# Tuning an antibody Fv against a Toxicofera ASC protein

The starting design is an antibody Fv whose heavy and light chains both rest on a largely helical patch of the target, a Toxicofera apoptosis-associated speck-like protein containing a CARD (ASC). The structures and mutation effects described here are a structural model's predictions, plausible but untested by experiment.

Target: MAKSVRSCLSEALENLTDTELEKFKAKLNEFPVKEGFSNIPRGPLQKASALKLSDLLVSYYCQDYAVEVAAKVLSDSNCKPQAQKLLRDTGKDASNSVQEPVPQLSTHSRQAGNQPSSSSHRHFIDQFREQLIQRTATVEQVLDKLLQKSIINEGQYQEICSKETNQAKMRELYKLVPSWNDHCKDQMKNALKDVNPYLVKDLEGK

Starting Fv: VH: EVQLLESGGGLVQPGGSLRLSCAASGFTGSSSWMSWVRQAPGKGLEWVSAINPKGDGTYYADSVKGRFTISRDNSKNTLYLQMNSLRAEDTAVYYCAKEYKGEEYWGQGTLVTVSS VL: DIQMTQSPSSLSASVGDRVTITCRASQSIGPMLNWYQQKPGKAPKLLIYAARFLESGVPSRFSGSGSGTDFTLTISSLQPEDFATYYCQQEGDDFTITFGQGTKVEIK

Computed backbone of the complex, before any changes:
Amino acid sequence: MAKSVRSCLSEALENLTDTELEKFKAKLNEFPVKEGFSNIPRGPLQKASALKLSDLLVSYYCQDYAVEVAAKVLSDSNCKPQAQKLLRDTGKDASNSVQEPVPQLSTHSRQAGNQPSSSSHRHFIDQFREQLIQRTATVEQVLDKLLQKSIINEGQYQEICSKETNQAKMRELYKLVPSWNDHCKDQMKNALKDVNPYLVKDLEGK
Amino acid sequence: EVQLLESGGGLVQPGGSLRLSCAASGFTGSSSWMSWVRQAPGKGLEWVSAINPKGDGTYYADSVKGRFTISRDNSKNTLYLQMNSLRAEDTAVYYCAKEYKGEEYWGQGTLVTVSS
Amino acid sequence: DIQMTQSPSSLSASVGDRVTITCRASQSIGPMLNWYQQKPGKAPKLLIYAARFLESGVPSRFSGSGSGTDFTLTISSLQPEDFATYYCQQEGDDFTITFGQGTKVEIK
């Protein structure tokens, strides 16, 4: 089984000395998080072991952003070897040639083609956005799986679930998708397969 | 093998004092947060107090604040709870708890009975 | 202090039943809710950390969900060893801790 982000985070944090871990927690509490996220509260943060700290990181920042936050805070805490290992193990190493197109509106790499209808290597959930919005039933079950895998956080889950219709929930979910890399999109496709296998099979046949 | 062992419980009159100890053995590495949790006979769990690894940060439930003092001696791997001005509602089994290598360990508890 | 209210206070169930226990916080606590199991004469055991993460060695039939004020512990197929009292517990930003009053799960 491939290493999870949670496992990679816990491994990196378990390699810190106690002094390094305390410095990491202090820097993490002050870290300027991007819009849509909150800092981990000081109480739970200070009490957390390295393992539970990895849980808090994925809970608050989702899998993708949690790696970025942890790597940056590790580097700022003079733990650059651990930061580099974390980035390598999660496929986010700077030397990795896979460069995610900035969620740009116009300028980009071969993956994000400029053709309106022929972004031929677009991810499944990008390609079938309209059909998935219109046809996905039991959206809360899909959201439960995304939350369990830390693709969305609790605040995002609650905001999406507050919508009255499946279509509105899917539209709210799709507000997050432009910020996702292909790994997060794969996890959404897998969640859709688990909950709505016939819908996914039908769309893949097109 | 790790163990937490509470001691110092017993019968005491209202207004009296008692000092609980929790001896930690088998834990390697640095200190961690430790806490006291109590349970009155037939009742639920009630958090009492917590202390940070260095011992300079202490925290209390409102029901015991001003009467109880948590402390630790890291050279002896021992946690303490000084209980003053005891009341009948302080009657409970008192547990100590500690996190170690991602797991939470609890002692077996020591009974404190406050009765005239 | 934040009040934690569990529901129901007790329930009777048979082996194989799906059991659901809820916990409500008096104000938002984000995902910072833990679930404990306690068997008679024993110390409590942590089952779930931060609403949904299973502790090591906890069977997968246990699951947790919720955020903010409303949280749920679910046992998908009750086993004989699951008859116990369950507590939710929150950890505050000010390092304080509050337990719910407990839910006793009994054999029907």

Numbering runs sequentially along each chain, with no antibody scheme. Heavy Trp33 and light Phe95 lie against target Gln46 and Lys47, and light Glu91 forms a salt bridge with that lysine. Heavy Glu99 and light Glu55 pair with target Lys52, while light Tyr49 and Phe53 cover the helix around target Asp55. Each variant is compared with the parent, meaning the best design so far.

## Light Tyr49Trp and light Phe95Trp

This variant ranks far worse than the starting design. In the parent, framework residue light Tyr49 packs against target Lys52, Asp55 and Leu56, and light Phe95 in CDR-L3 against Arg42, Gly43, Gln46 and Lys47. With both rings enlarged, the model finds no reliable placement. Crowding is plausible, but either site could be responsible.

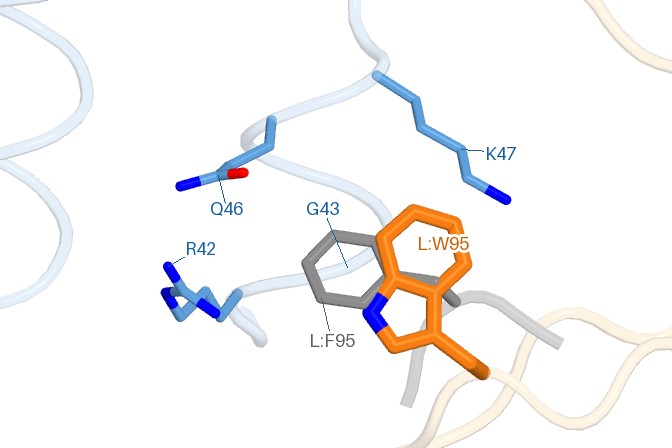
Light Phe95Trp overlaid on the parent's pose, with the old side chain gray, the new one orange, and target Arg42, Gly43, Gln46 and Lys47 blue. Only one of the repeated predictions is pictured each time, with dashes for its possible hydrogen bonds; only those that persist from model to model count as bonds in the text.

## Heavy Ser30Lys and heavy Trp33Gln

These CDR-H1 mutations come out behind in the prediction. Heavy Lys30 touches target Asp18 but lacks serine's hydrogen bond to it. Heavy Gln33 hydrogen-bonds to target Gln46 and still contacts Lys47, but gives up tryptophan's packing on Gln46. Either loss could matter.

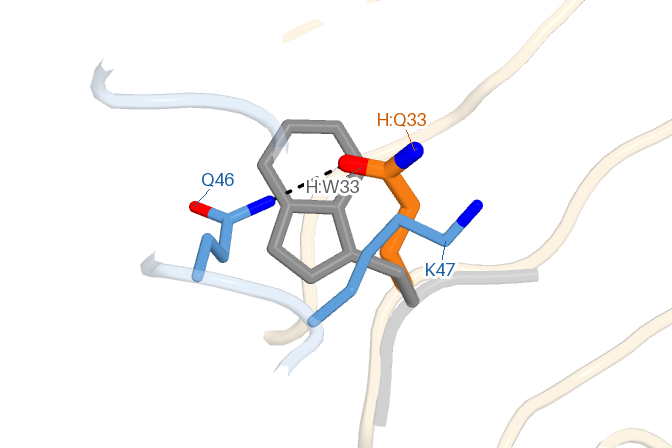
Heavy Trp33Gln beside target Gln46 and Lys47.

## Heavy Ser30Thr and light Phe53Leu

By the model, this pair is less likely to bind. Heavy Thr30 has no lasting contact with the target. In CDR-L2, light Phe53 spans target Asp55, Val58 and Ser59, whereas leucine reaches only Asp55. Light Met32 picks up target Tyr60, which apparently does not compensate.

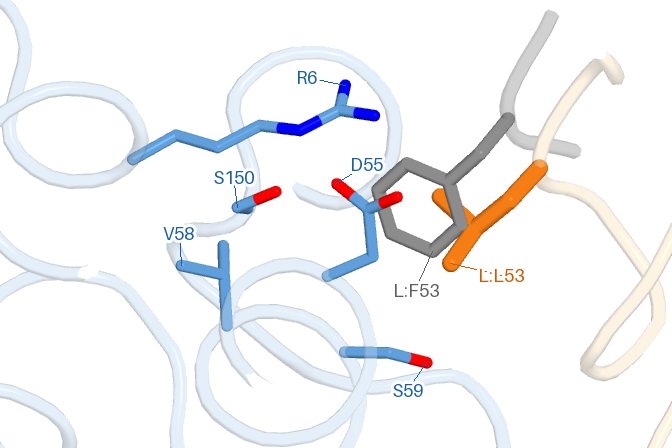
Light Phe53Leu near target Asp55, Val58 and Ser59.

## Light Glu55Trp

The variant ranks about level with the parent and is not kept. Tryptophan trades this CDR-L2 position's salt bridge with target Lys52 for packing on Leu51 and Lys52. The Fv shifts, and heavy Glu104 forms its own salt bridge with Lys52, perhaps offsetting the loss.

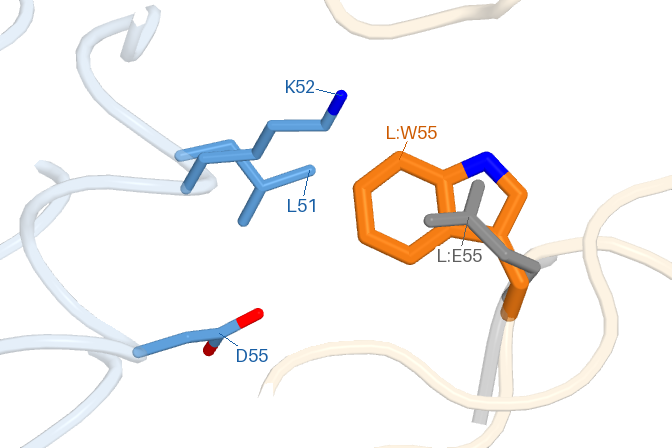
Light Glu55Trp with target Leu51, Lys52 and Asp55.

## Light Pro31His

This variant is expected to be a much weaker binder. Light Pro31 in CDR-L1 sits against target Tyr60, and with histidine there, no dependable pose emerges. Proline's compact ring may fit this spot better, or its rigid backbone may hold the loop in shape.

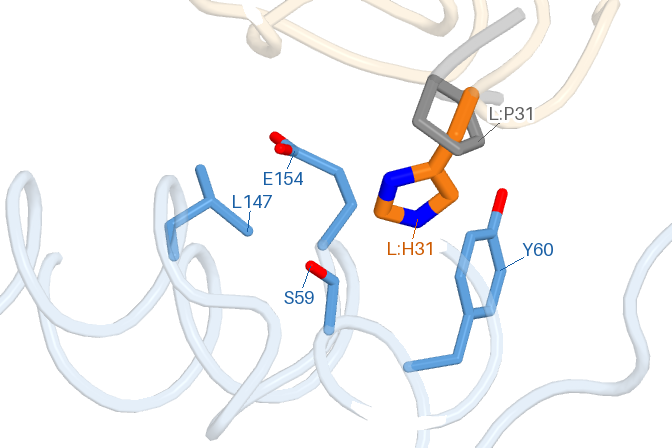
Light Pro31His near target Ser59 and Tyr60.

## Light Phe53Asn

Asparagine comes out ahead in the prediction. It keeps the packing on target Asp55 and, while leaving Val58, hydrogen-bonds to Ser59. As the Fv shifts, light Pro31 and the backbone of light Ala50 also engage Ser59, and light Arg52 and Ser67 let go of target Ser150 and Glu154. An amide plausibly suits this polar stretch of helix better than a phenyl ring. This variant becomes the parent.

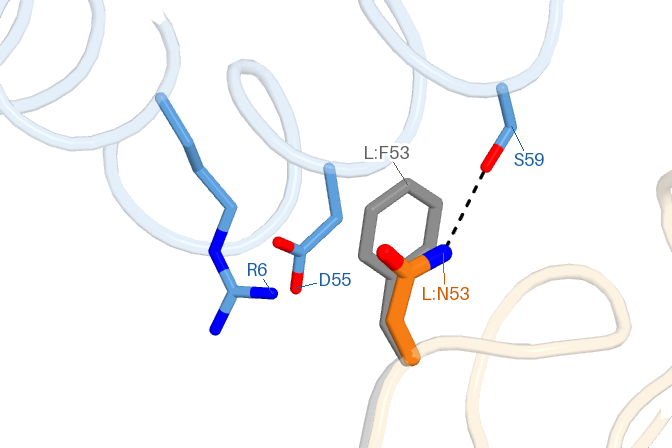
Light Phe53Asn with target Arg6, Asp55 and Ser59.

## Heavy Ser30Lys and light Tyr49Ile

Against the new parent, this pair ranks worse. Heavy Lys30 does form a salt bridge with target Asp18 this time. However, light Ile49 lacks tyrosine's contact with target Leu56, and light Glu55 ends up near target Asp55, where the like charges may repel. Those costs could outweigh the new bridge.

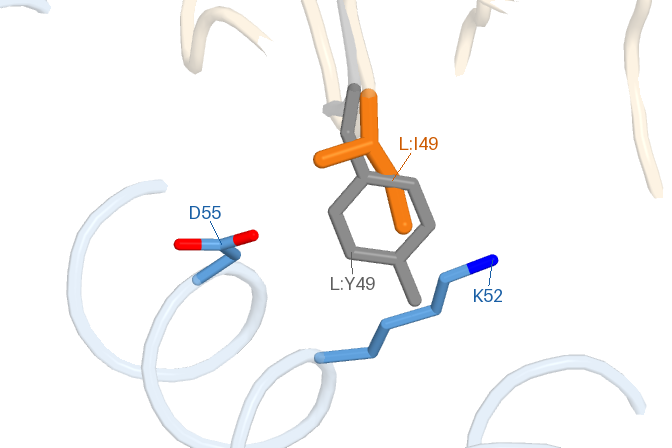
Light Tyr49Ile beside target Lys52 and Asp55.

## Heavy Ser30Thr and light Asn53His

The model makes this variant less likely to bind. Heavy Thr30 keeps the hydrogen bond to target Asp18, and light His53 keeps the one to Ser59 while adding another to the Asp55 backbone. The pose moves, but the contacts do not explain the decline.

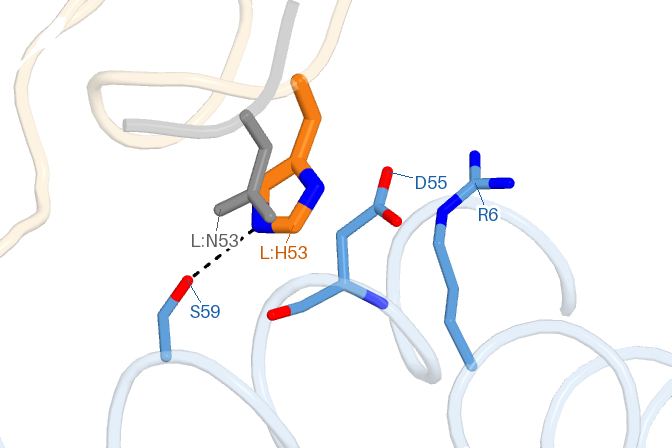
Light Asn53His near target Arg6, Asp55 and Ser59.

## Light Tyr49Phe and light Phe95Asn

This combination falls far behind in the prediction. Light Phe49 no longer touches target Leu56. Light Asn95 gains a hydrogen bond to target Gln46 but loses the ring's packing on Gly43 and Gln46. The Fv shifts, and light Pro31 and Ala50 release target Ser59. Lost packing is a likely cause, though neither mutation is tested alone.

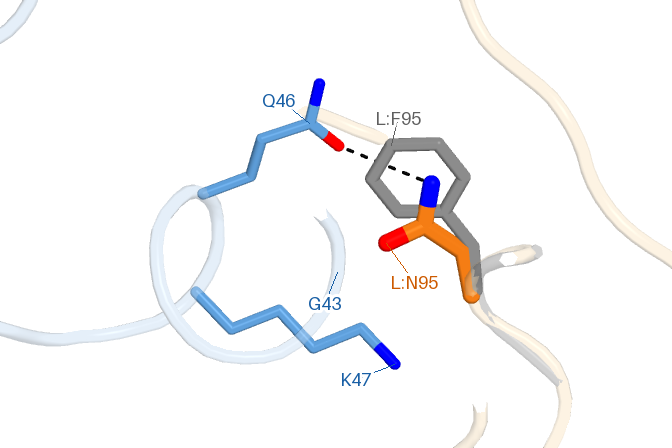
Light Phe95Asn with target Gly43, Gln46 and Lys47.

## Heavy Trp33Phe

A much weaker binder is expected from this mutation. Phenylalanine still contacts target Lys47, but both the packing on Gln46 and the hydrogen bond to its backbone disappear as the pose changes. Tryptophan offers a broad ring and an NH donor together, and this site seems to use both.

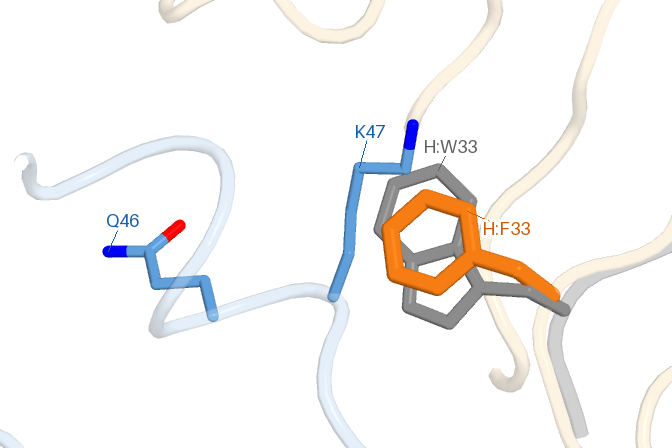
Heavy Trp33Phe beside target Gln46 and Lys47.

## Light Asn53Gly

Glycine ranks far worse, and the model cannot settle on a pose. It removes the side chain that packs on target Asp55 and bonds to Ser59, and it may also loosen CDR-L2.

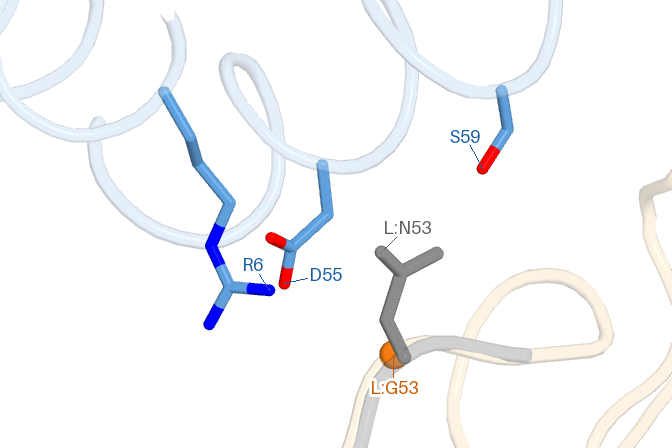
Light Asn53Gly overlaid on the parent's pose, near target Arg6, Asp55 and Ser59.

## Heavy Ser30Leu and heavy Gly102Asp

This variant is predicted to be a weaker binder. Heavy Leu30 loses hold of target Asp18. In CDR-H3, heavy Asp102 keeps glycine's backbone hydrogen bond to target Lys52, and adds a bond to Ser49 and packing on Leu51. But the Fv shifts, breaking hydrogen bonds from heavy Trp33, heavy Glu99 and light Phe95 to target Gln46, Ser49 and Lys47, respectively.

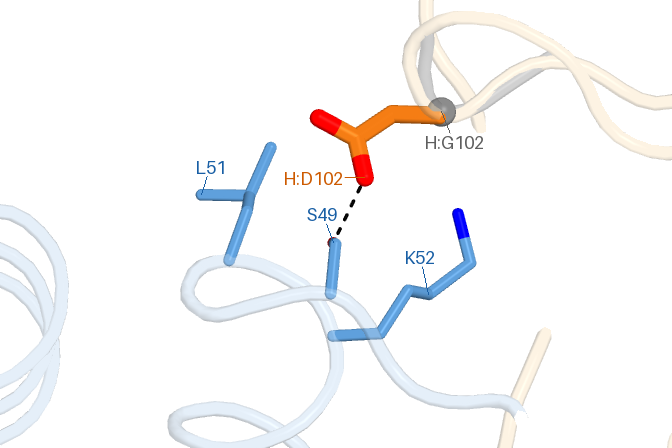
Heavy Gly102Asp with target Ser49, Leu51 and Lys52.

## Light Asn53Ser

By the model, the serine variant is much less likely to bind, and its placement is unresolved. Serine can hydrogen-bond, but it may be too short to lie on target Asp55 and reach Ser59 as asparagine does.

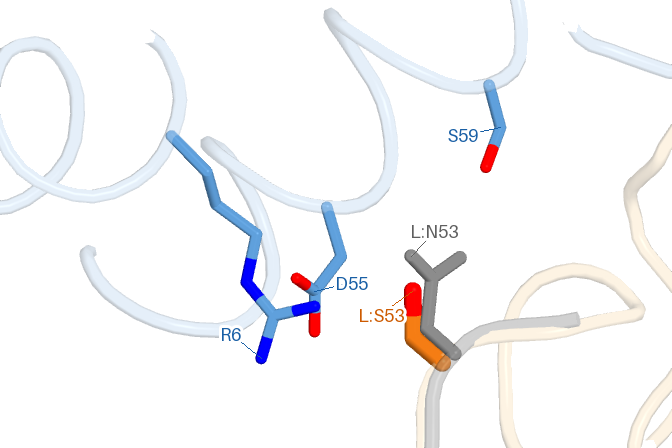
Light Asn53Ser overlaid on the parent's pose, near target Arg6, Asp55 and Ser59.

## Heavy Gly102Asp and light Arg52Gly

Together these mutations rank better than the parent. Heavy Asp102 again engages target Ser49, Leu51 and Lys52, despite sitting near the like-charged Glu14. In CDR-L2, light Arg52 gives up its packing on target Asn181, and glycine only grazes Gly113. In the shifted pose, light Pro31 and Ser67 reach target His183 and light Glu91 packs on Gly43, although heavy Glu99, light Ala50 and light Phe95 lose hydrogen bonds.

Removing the long arginine may let the light chain resettle. Still, heavy Asp102 has appeared in both a worse and a better variant, so neither mutation can take the credit alone. Both carry forward.

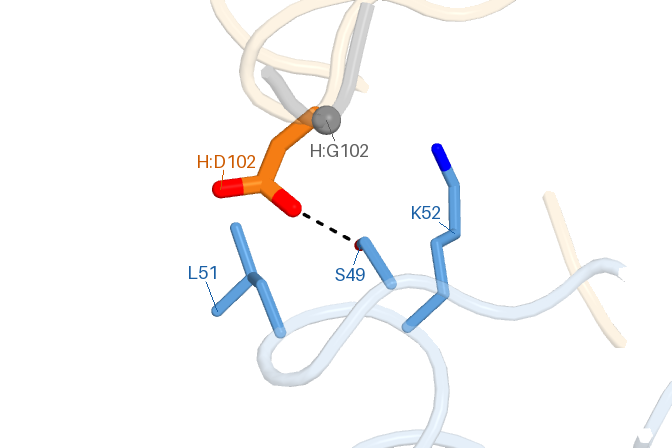
Heavy Gly102Asp beside target Ser49, Leu51 and Lys52.

## Light Glu91Trp

The prediction puts this variant far behind, with no trustworthy pose. Light Glu91 in CDR-L3 fits against target Gly43 and Pro44 and forms a salt bridge with Lys47. Tryptophan removes that charge and probably crowds the site.

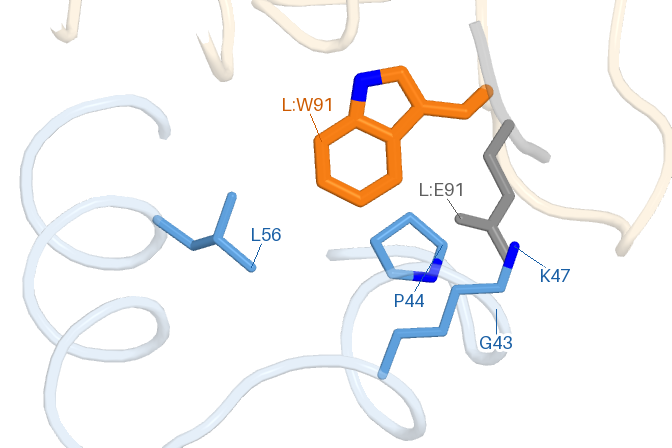
Light Glu91Trp near target Gly43, Pro44, Lys47 and Leu56.

## The resulting design

The best design carries heavy Gly102Asp, light Arg52Gly and light Phe53Asn. It ranks far better than the start, though the model is only moderately confident of its interface.

Final Fv: VH: EVQLLESGGGLVQPGGSLRLSCAASGFTGSSSWMSWVRQAPGKGLEWVSAINPKGDGTYYADSVKGRFTISRDNSKNTLYLQMNSLRAEDTAVYYCAKEYKDEEYWGQGTLVTVSS VL: DIQMTQSPSSLSASVGDRVTITCRASQSIGPMLNWYQQKPGKAPKLLIYAAGNLESGVPSRFSGSGSGTDFTLTISSLQPEDFATYYCQQEGDDFTITFGQGTKVEIK

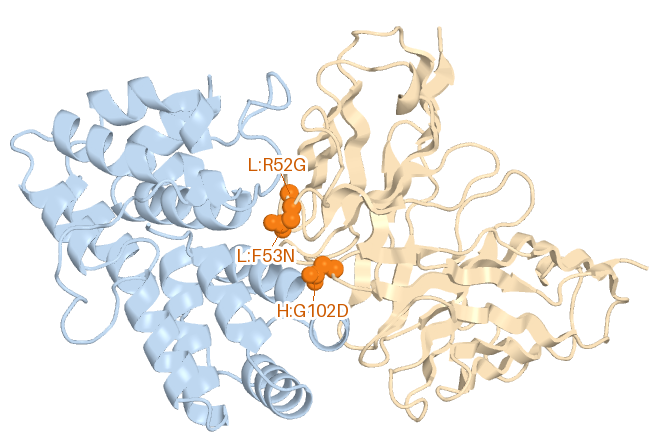
The final complex, with the target pale blue, the binder pale orange and side chains that differ from the start as orange spheres.

## What this target wants

Around target Gly43 to Lys47, the predictions favor tryptophan at heavy 33, glutamate at light 91 and, on evidence from paired mutations only, phenylalanine at light 95. Target Lys52 is met by acidic heavy Glu99 and light Glu55, although the latter tolerates tryptophan.

Along target Asp55 to Tyr60, the model prefers compact proline at light 31 and asparagine at light 53, where it packs on Asp55 and, in the final design, hydrogen-bonds to Ser59 and Arg6. Tyrosine at light 49 and serine at heavy 30 look worth keeping, though neither is replaced alone. Heavy Asp102 is favored in combination with light Gly52.

The predictions argue against extra bulk at light 31 or 91, a very small residue at light 53, and a smaller ring at heavy 33. A new hydrogen bond or salt bridge is best judged by what happens to the rest of the interface, since several variants gain one and still rank worse.